# Design review: a nanobody against a RelE/ParE family toxin

The target is a type II toxin-antitoxin system RelE/ParE family toxin from Parabacteroides johnsonii, possibly one domain of it.

Target sequence: MVEVNSIRWKDGALDDLTTIAQWYSNDDRPQVAEKIVAEILHSIDLLMTNPCMGRVDILLSDDTMRYRSFVAHPYYKIIYYTDDTNHVVHIMAIWDCRRDIASMKDLLSR

Starting nanobody: QVQLVQSGGGLVQAGGSLRLSCAASVRNSTPFLMGWYRQAPGKQRELVADIFLNGTTLYADSGKGRFTISRDNAKNTVYLQMNRLKPEDTAVYYCHALDRDSRTGDAWGQGTQVTVSS

A model of the two together, with the target as the first chain:
Amino acid sequence: MVEVNSIRWKDGALDDLTTIAQWYSNDDRPQVAEKIVAEILHSIDLLMTNPCMGRVDILLSDDTMRYRSFVAHPYYKIIYYTDDTNHVVHIMAIWDCRRDIASMKDLLSR
Amino acid sequence: QVQLVQSGGGLVQAGGSLRLSCAASVRNSTPFLMGWYRQAPGKQRELVADIFLNGTTLYADSGKGRFTISRDNAKNTVYLQMNRLKPEDTAVYYCHALDRDSRTGDAWGQGTQVTVSS
């Protein structure tokens, strides 16, 4: 079992969270935005004790990076990888599950 | 490491106002997300309001229209103005910050009691 000491967010993942919040706030549904953001943050916090709860995403992974993902909300999944050497979980993206996989690979290369 | 130091809070009569402040001690960065949570006895901690670095704000229904969150990025400080307070607003209020370069995860303030008497 990998012991995790910290969660580290990539700039792109923080941008994704901000975009989600702005989308629902601009759509006059700020209560929905608050709930979704809270659910995403709670789910990411669970990685501190369950870093391998997301499955390895073969479609996103390659020889250089092994990404894991899990669904944090019906519309959104978290893309992350574990740095077992430094005991860090890196949050790479918050992905809208309704978008195609090719767009997700472009997002991860940001 | 981010440290959060809260100020404000206390006892106030229903209909009154309080302003909470939280200063973040960060090196060479500004927290990406700062916010306020609260926890009443026997309840789970709940979001009150968040504010992103770009100014986007989120409010929980319980305080919408009565609470205003703001931040001063030069001072790394977030504020919560609470107006028309009700007894159901009684809780310990916690400041929260998410920094993009933090190695220790979320940072939380020490908590401050807000008590609203009828």

Nothing here has been tested at the bench: the structures and every effect on binding are a model's predictions. Residue numbers simply count along each chain as shown, not by an antibody numbering scheme.

## Round 1: G105I

The change sits in CDR3 of the starting binder, our first template. G105 has no side chain to offer and makes no lasting contact with the target. Isoleucine adds a branched, greasy one.

Basically, G105I pushes predicted binding nowhere, so the template stays as it is. I105 now rests against the target's D45. An oily side chain gains little from an acidic neighbor, which may be why the extra contact brings no predicted benefit.

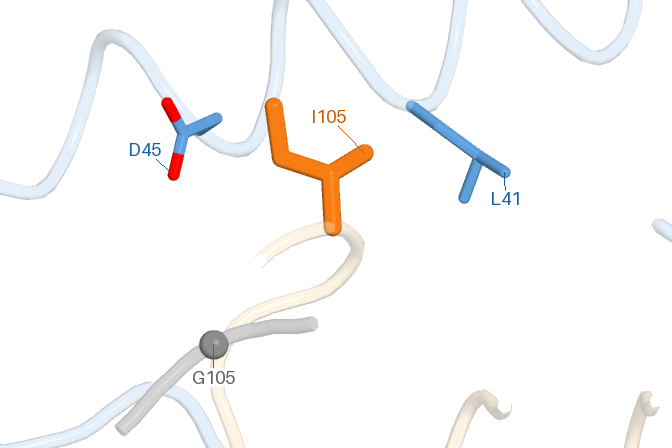
G105I in close-up, with the old side chain in gray, the new one in orange and the target's L41 and D45 in blue; the old binder is laid onto the new pose. Dashes in these pictures mark polar contacts in a single prediction; a bond that most other predictions lack is treated as absent in the text.

## Round 2: L98Y

L98, also in CDR3, lies against the target's W9, on a strand. The change swaps this aliphatic side chain for an aromatic one with a hydroxyl.

Entry note: the L98Y variant of this binder is predicted to bind the target more tightly than the template, by a plain margin. It becomes the new template. Y98 keeps W9, reaches L41 and D45 on a helix, and hydrogen-bonds to D45. Nearby, the side chain of the binder's R100 gains a hydrogen bond to the backbone of W9, and the binder's R103 now touches S6. Tyrosine probably suits this mixed spot because it offers both an aromatic face and a polar group.

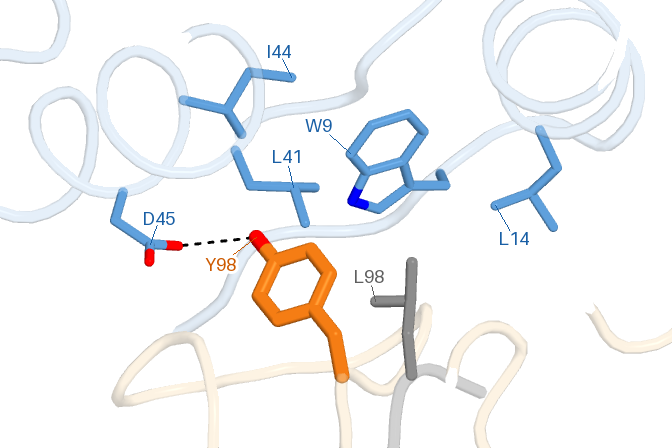
L98Y in close-up, with the target's W9, L14, L41, I44 and D45.

## Round 3: G105Y

Back at position 105, the glycine only grazes the target's D45. This change puts a large aromatic side chain there.

Upon G105Y, the complex with the target is predicted to form less readily, and the change is dropped. Y105 does gain contact with D45 and M48, and the binder's R103 shifts onto V4 and M48. However, the backbone hydrogen bonding between the binder's S102 and the target's I7 disappears. The bulk of tyrosine may disturb the loop enough to cost more than the new contacts return.

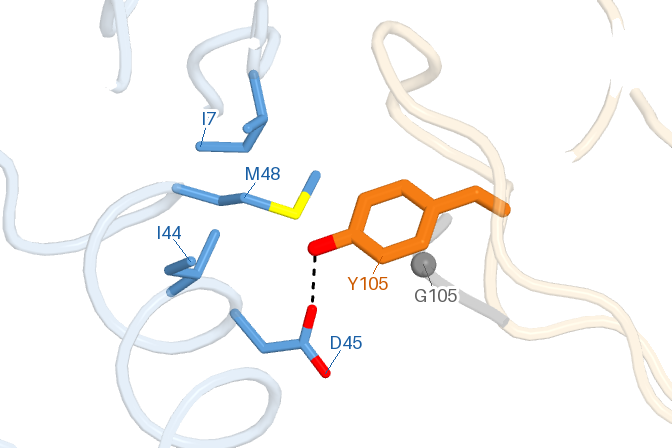
G105Y in close-up, with the target's I7, I44, D45 and M48 and the old binder laid onto the new pose.

## Round 4: R100K

R100 is a busy CDR3 residue. It forms a salt bridge with the target's D11, touches L14, and bonds to the backbone of W9 through both its own backbone and its side chain. Lysine keeps the positive charge but has a simpler end group.

If R100K is introduced into the binder, binding to the target is predicted to weaken, so arginine stays in the template. K100 retains the salt bridge, the backbone pairing and the L14 contact, and also touches W9, but its side chain no longer bonds to W9's backbone. The binder's R103 also loses S6. Arginine can make more hydrogen bonds than lysine, which likely accounts for part of the drop.

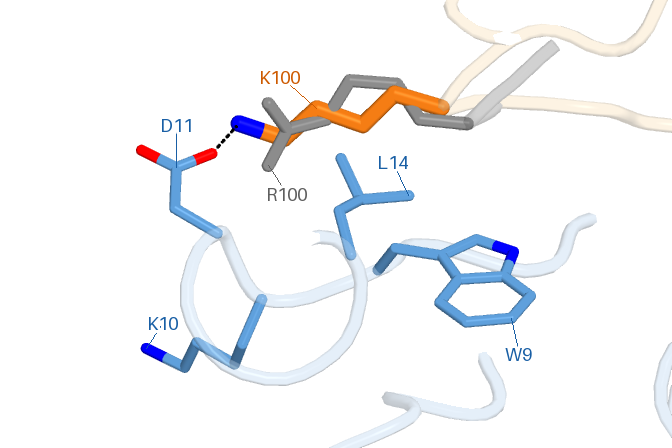
R100K in close-up, with the target's W9, K10, D11 and L14.

## Round 5: R103L

R103, further along CDR3, lies against the target's S6. The change replaces a long, charged side chain with a shorter, greasy one.

Relative to the template, R103L makes the binder a poorer predicted binder of the target, and it is not kept. L103 still touches S6, so the contacts alone do not explain the loss. One possibility is that a polar serine is a better neighbor for arginine than for leucine.

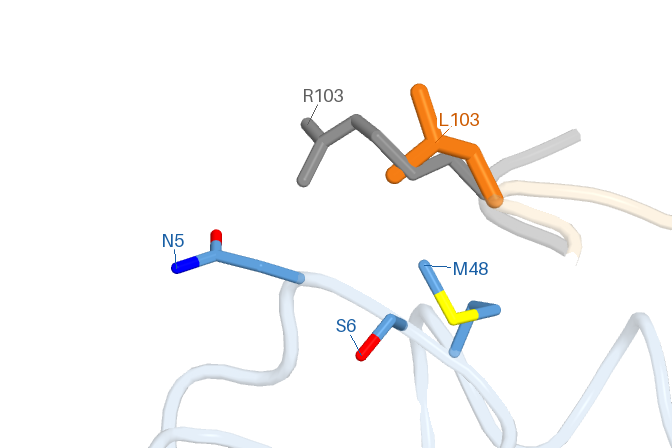
R103L in close-up, with the target's N5, S6 and M48.

## Round 6: L58F

L58 is in CDR2 and nestles against two small helix residues of the target, A21 and A33. Phenylalanine is also hydrophobic, but bulkier and flat.

Per the run, L58F appears to compromise predicted binding, and by a large margin; the template keeps leucine. The model does not settle on a trustworthy arrangement for this variant, so its contacts cannot be read. The larger ring may simply not fit where leucine does.

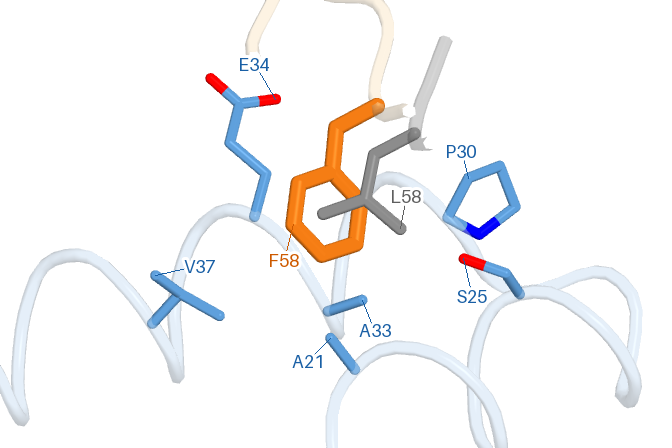
L58F in close-up, with the target's A21, S25, P30, A33, E34 and V37.

## Round 7: F52M and Y59L

Two CDR2 changes arrive together. F52 covers the target's L17, T18, A21 and V37, while Y59 only brushes P30. Methionine and leucine replace their aromatic rings with flexible or branched aliphatic chains.

Basically, F52M with Y59L pushes predicted binding downward, and neither change is carried forward. M52 keeps L17, T18 and A21 but loses V37; L59 makes only slight contact with P30 and Q31. The lost aromatic surface may matter, though the pair cannot show which change does the damage.

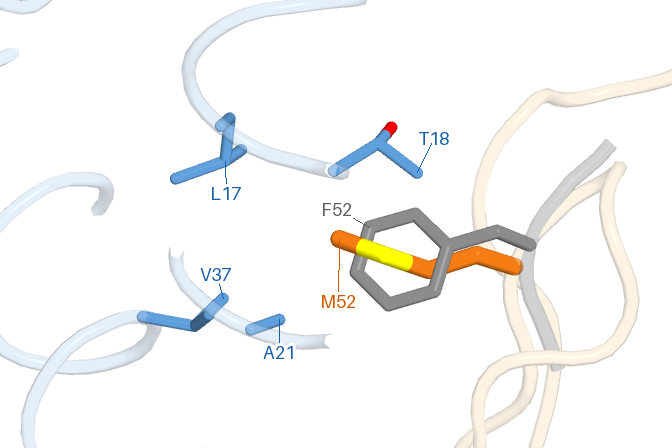
The F52M half of the pair in close-up, with the target's L17, T18, A21 and V37.

## Round 8: F52Q

Here position 52 changes alone. F52 still covers L17, T18, A21 and V37 of the target, and glutamine would put a polar amide in its place.

Entry note: the F52Q variant of this binder is predicted to bind the target far less tightly than the template, which therefore keeps F52. No reliable placement emerges, so there are no new contacts to interpret. A polar side chain is likely a poor match for a largely hydrophobic patch.

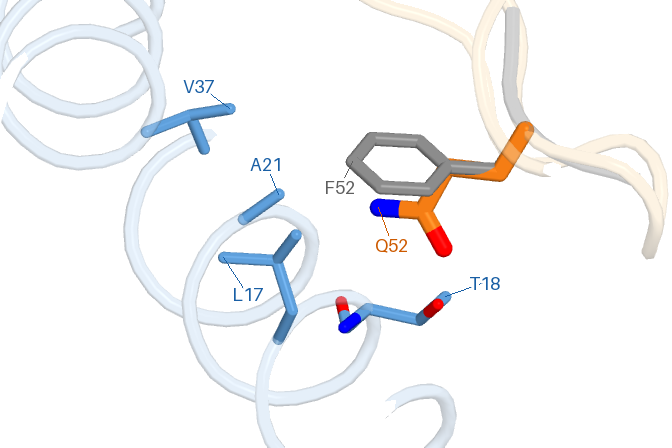
F52Q in close-up, with the target's L17, T18, A21 and V37 and the variant laid onto the earlier design's pose.

## Round 9: F32Y and D101E

This round pairs a CDR1 change with a CDR3 change. F32 rests on the target's L14 and L17. D101 forms a salt bridge with R8. Tyrosine adds a hydroxyl to the ring, and glutamate lengthens the acid.

Upon F32Y with D101E, the complex with the target is predicted to form far more readily, and both changes enter the template. Y32 keeps L14 and L17 and adds hydrogen bonding to T18 and to the backbone of L14 and T18. E101 keeps the salt bridge with R8. Elsewhere, the binder's T56 touches T18 and Y98 hydrogen-bonds to W9, while F52 lets go of L17. The new polar contacts at Y32 are a plausible source of the gain, but the two changes are never separated.

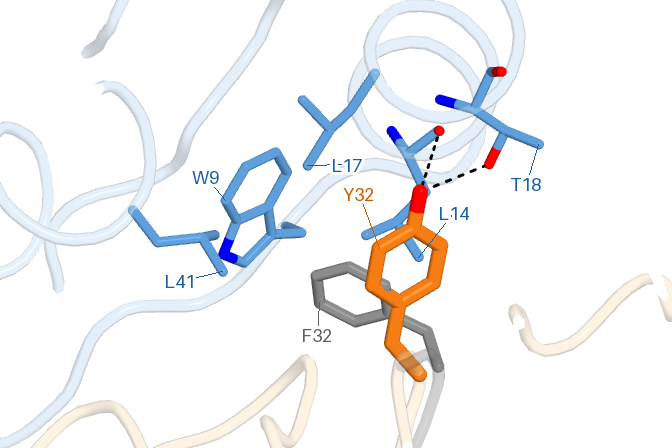
The F32Y half of the pair in close-up, with the target's W9, L14, L17, T18 and L41.

## Round 10: G105V

Position 105 returns, with G105 again only grazing the target's D45. Valine is a compact, branched, hydrophobic replacement.

If G105V is introduced into the binder, binding to the target is predicted to weaken, so glycine remains. V105 makes fuller contact with D45, yet that does not help. As with isoleucine, an oily group beside an acid is an unpromising pairing, though the contacts do not explain why this version is predicted to do worse.

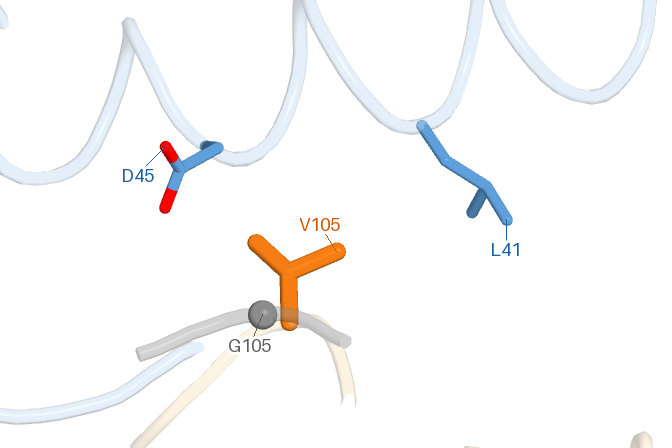
G105V in close-up, with the target's L41 and D45.

## Round 11: L58R

L58 now touches the target's A21, S25 and A33. The change brings a long, positively charged side chain to this CDR2 position.

Relative to the template, L58R makes the binder a much poorer predicted binder of the target, and leucine stays. The model offers no dependable arrangement to examine. Arginine is both larger than leucine and charged, and either property could be unwelcome beside the small alanines.

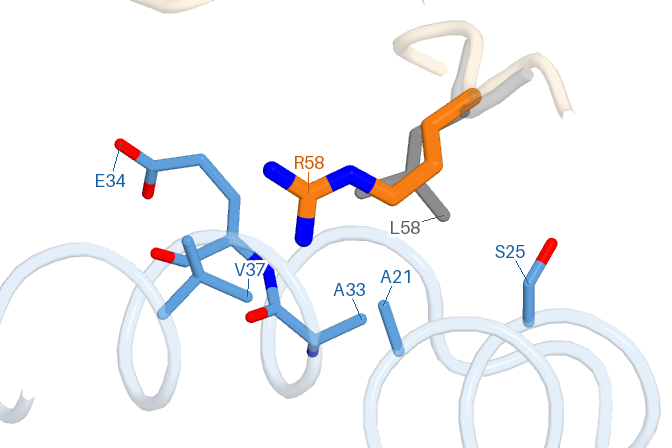
L58R in close-up, with the target's A21, S25, A33, E34 and V37 and the variant laid onto the earlier design's pose.

## Round 12: D106I

D106, near the end of CDR3, has no lasting contact with the target. The change trades its negative charge for a branched hydrophobic side chain.

Per the run, D106I appears to boost predicted binding by a plain margin, and it joins the template. I106 settles against the target's L41. Three contacts fade elsewhere: the binder's T56 with T18, L58 with A21, and R100's side-chain packing with W9. Pairing one greasy residue with another, where a charge sat before, probably outweighs them.

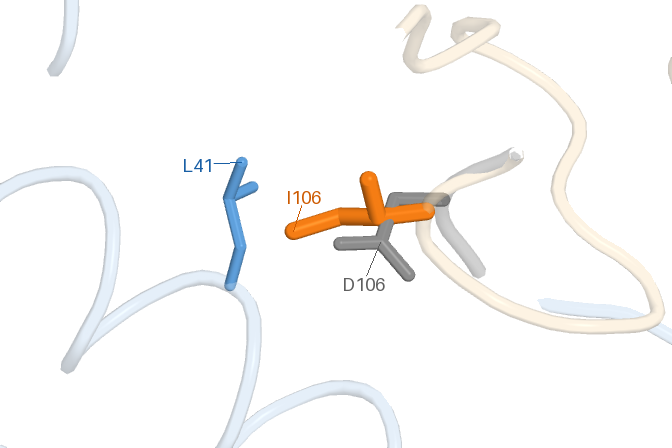
D106I in close-up, with the target's L41.

## Round 13: I106M

The new I106 rests on the target's L41. Methionine is also hydrophobic, but longer and more flexible.

Basically, I106M pushes predicted binding nowhere, and the template keeps isoleucine. M106 makes only light contact with L41 and D45. The binder's E101 also touches S6, while its D50 comes near the target's E34, a pairing of like charges. Similar hydrophobic character may explain why the two residues are predicted to perform alike.

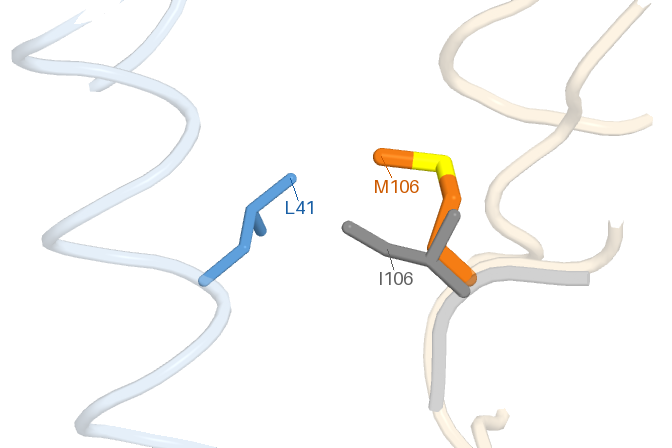
I106M in close-up, with the target's L41.

## Round 14: F52L

F52 in the present template lies on the target's T18 and A21. Leucine keeps the hydrophobic character but gives up the ring.

Entry note: the F52L variant of this binder is predicted to bind the target far less tightly than the template, so phenylalanine stays. The modelled complex is too uncertain to yield contacts. Since leucine is still greasy, hydrophobicity alone seems insufficient here; the broad aromatic ring probably matters.

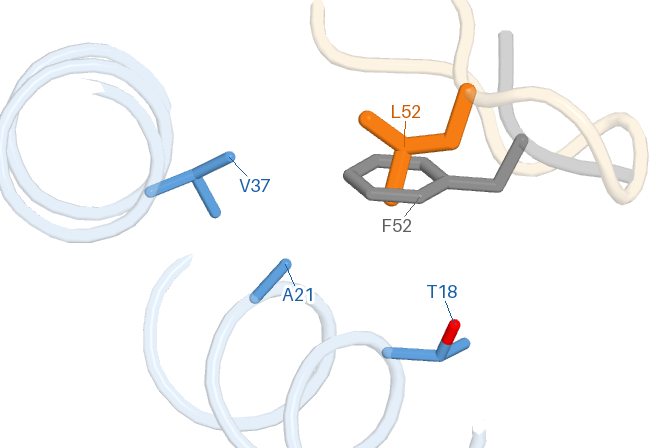
F52L in close-up, with the target's T18, A21 and V37.

## Round 15: G105Q

G105 still just grazes the target's D45. Glutamine offers a polar side chain, able to hydrogen-bond.

Upon G105Q, the complex with the target is predicted to form less readily, and glycine is retained. Q105 does hydrogen-bond to D45 and lie against it, and the binder's R100 touches W9. In exchange, the backbone pairing between R100 and W9 is lost. That loss may offset the new bond.

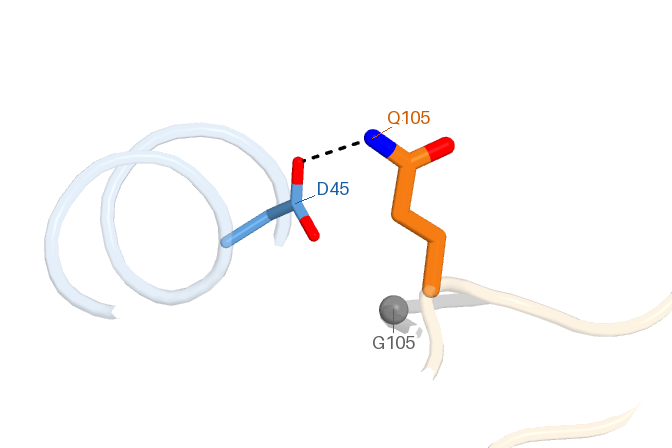
G105Q in close-up, with the target's D45.

## Round 16: S102L

S102 in CDR3 meets the target through its backbone, which hydrogen-bonds with the backbone of I7. The change puts a larger, hydrophobic side chain on that residue.

If S102L is introduced into the binder, binding to the target is predicted to weaken, and serine stays. L102 has no lasting contact with the target. The backbone pairing of R100 with W9 and the salt bridge from E101 to R8 vanish too. Leucine's bulk may be upsetting this stretch of the loop.

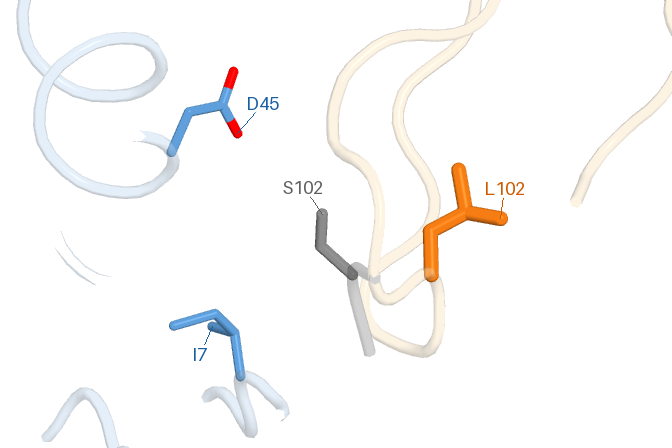
S102L in close-up, with the target's I7 and D45.

## Round 17: T56K

T56 in CDR2 is a small, polar residue resting on the target's Q22. Lysine is much longer and carries a positive charge.

Relative to the template, T56K makes the binder a much poorer predicted binder of the target, and it is rejected. With no trustworthy placement for K56, the contacts cannot explain the drop. The added length or charge may be at fault.

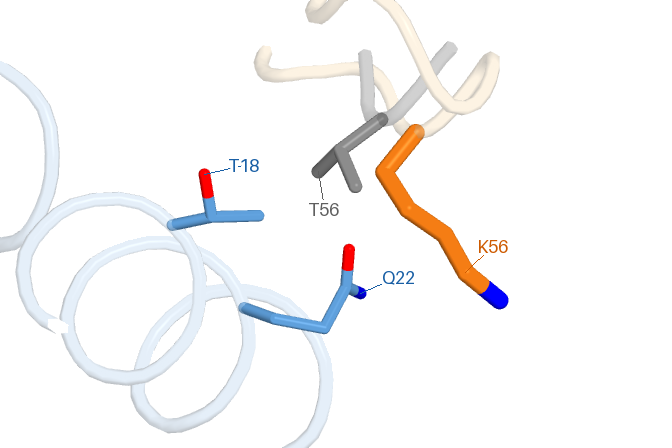
T56K in close-up, with the target's T18 and Q22.

## The final design

The best design is the template from round 12, carrying L98Y, F32Y, D101E and D106I. It is predicted to bind far better than the starting nanobody.

Final nanobody: QVQLVQSGGGLVQAGGSLRLSCAASVRNSTPYLMGWYRQAPGKQRELVADIFLNGTTLYADSGKGRFTISRDNAKNTVYLQMNRLKPEDTAVYYCHAYDRESRTGIAWGQGTQVTVSS

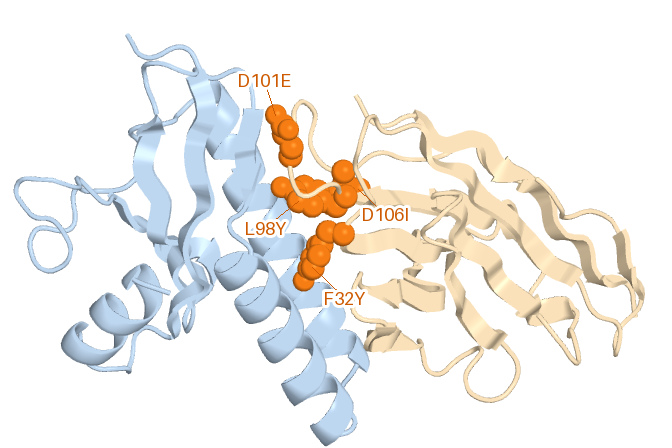
The whole final complex, with the target in pale blue, the binder in pale orange and the side chains that differ from the start as orange spheres.

## What this target wants from a binder

The predictions favor an aromatic residue with a hydroxyl at position 98, where Y98 meets the target's W9 and L41. They also favor Y32 beside L14, L17 and T18, although its benefit was only seen together with D101E. An acid at 101 suits the target's R8; whether glutamate beats aspartate is unresolved.

In CDR2, keep F52 over T18 and A21: both single replacements are predicted to be far worse, as is the methionine version, less severely, alongside Y59L. Keep L58 near A33 and E34, avoiding a bulkier ring or a charge, and keep T56 rather than lysine.

In CDR3, R100 serves D11 and W9 better than lysine does, and R103 is favored over leucine near S6. Leave S102 small so its backbone can pair with I7. At 106, a hydrophobic residue suits L41 better than aspartate, with isoleucine and methionine predicted equivalent. Glycine is the safest choice at 105: isoleucine was neutral in the starting binder, but valine, tyrosine and glutamine all weakened predicted binding in later templates, despite gaining contact with D45.

The final model also shows Y37 and L47 against E34, and K64 in a salt bridge with D28. None of these was varied, so their importance remains open. The wider lesson is that an added contact is no guarantee of better predicted binding, especially if the CDR3 backbone pairing is lost.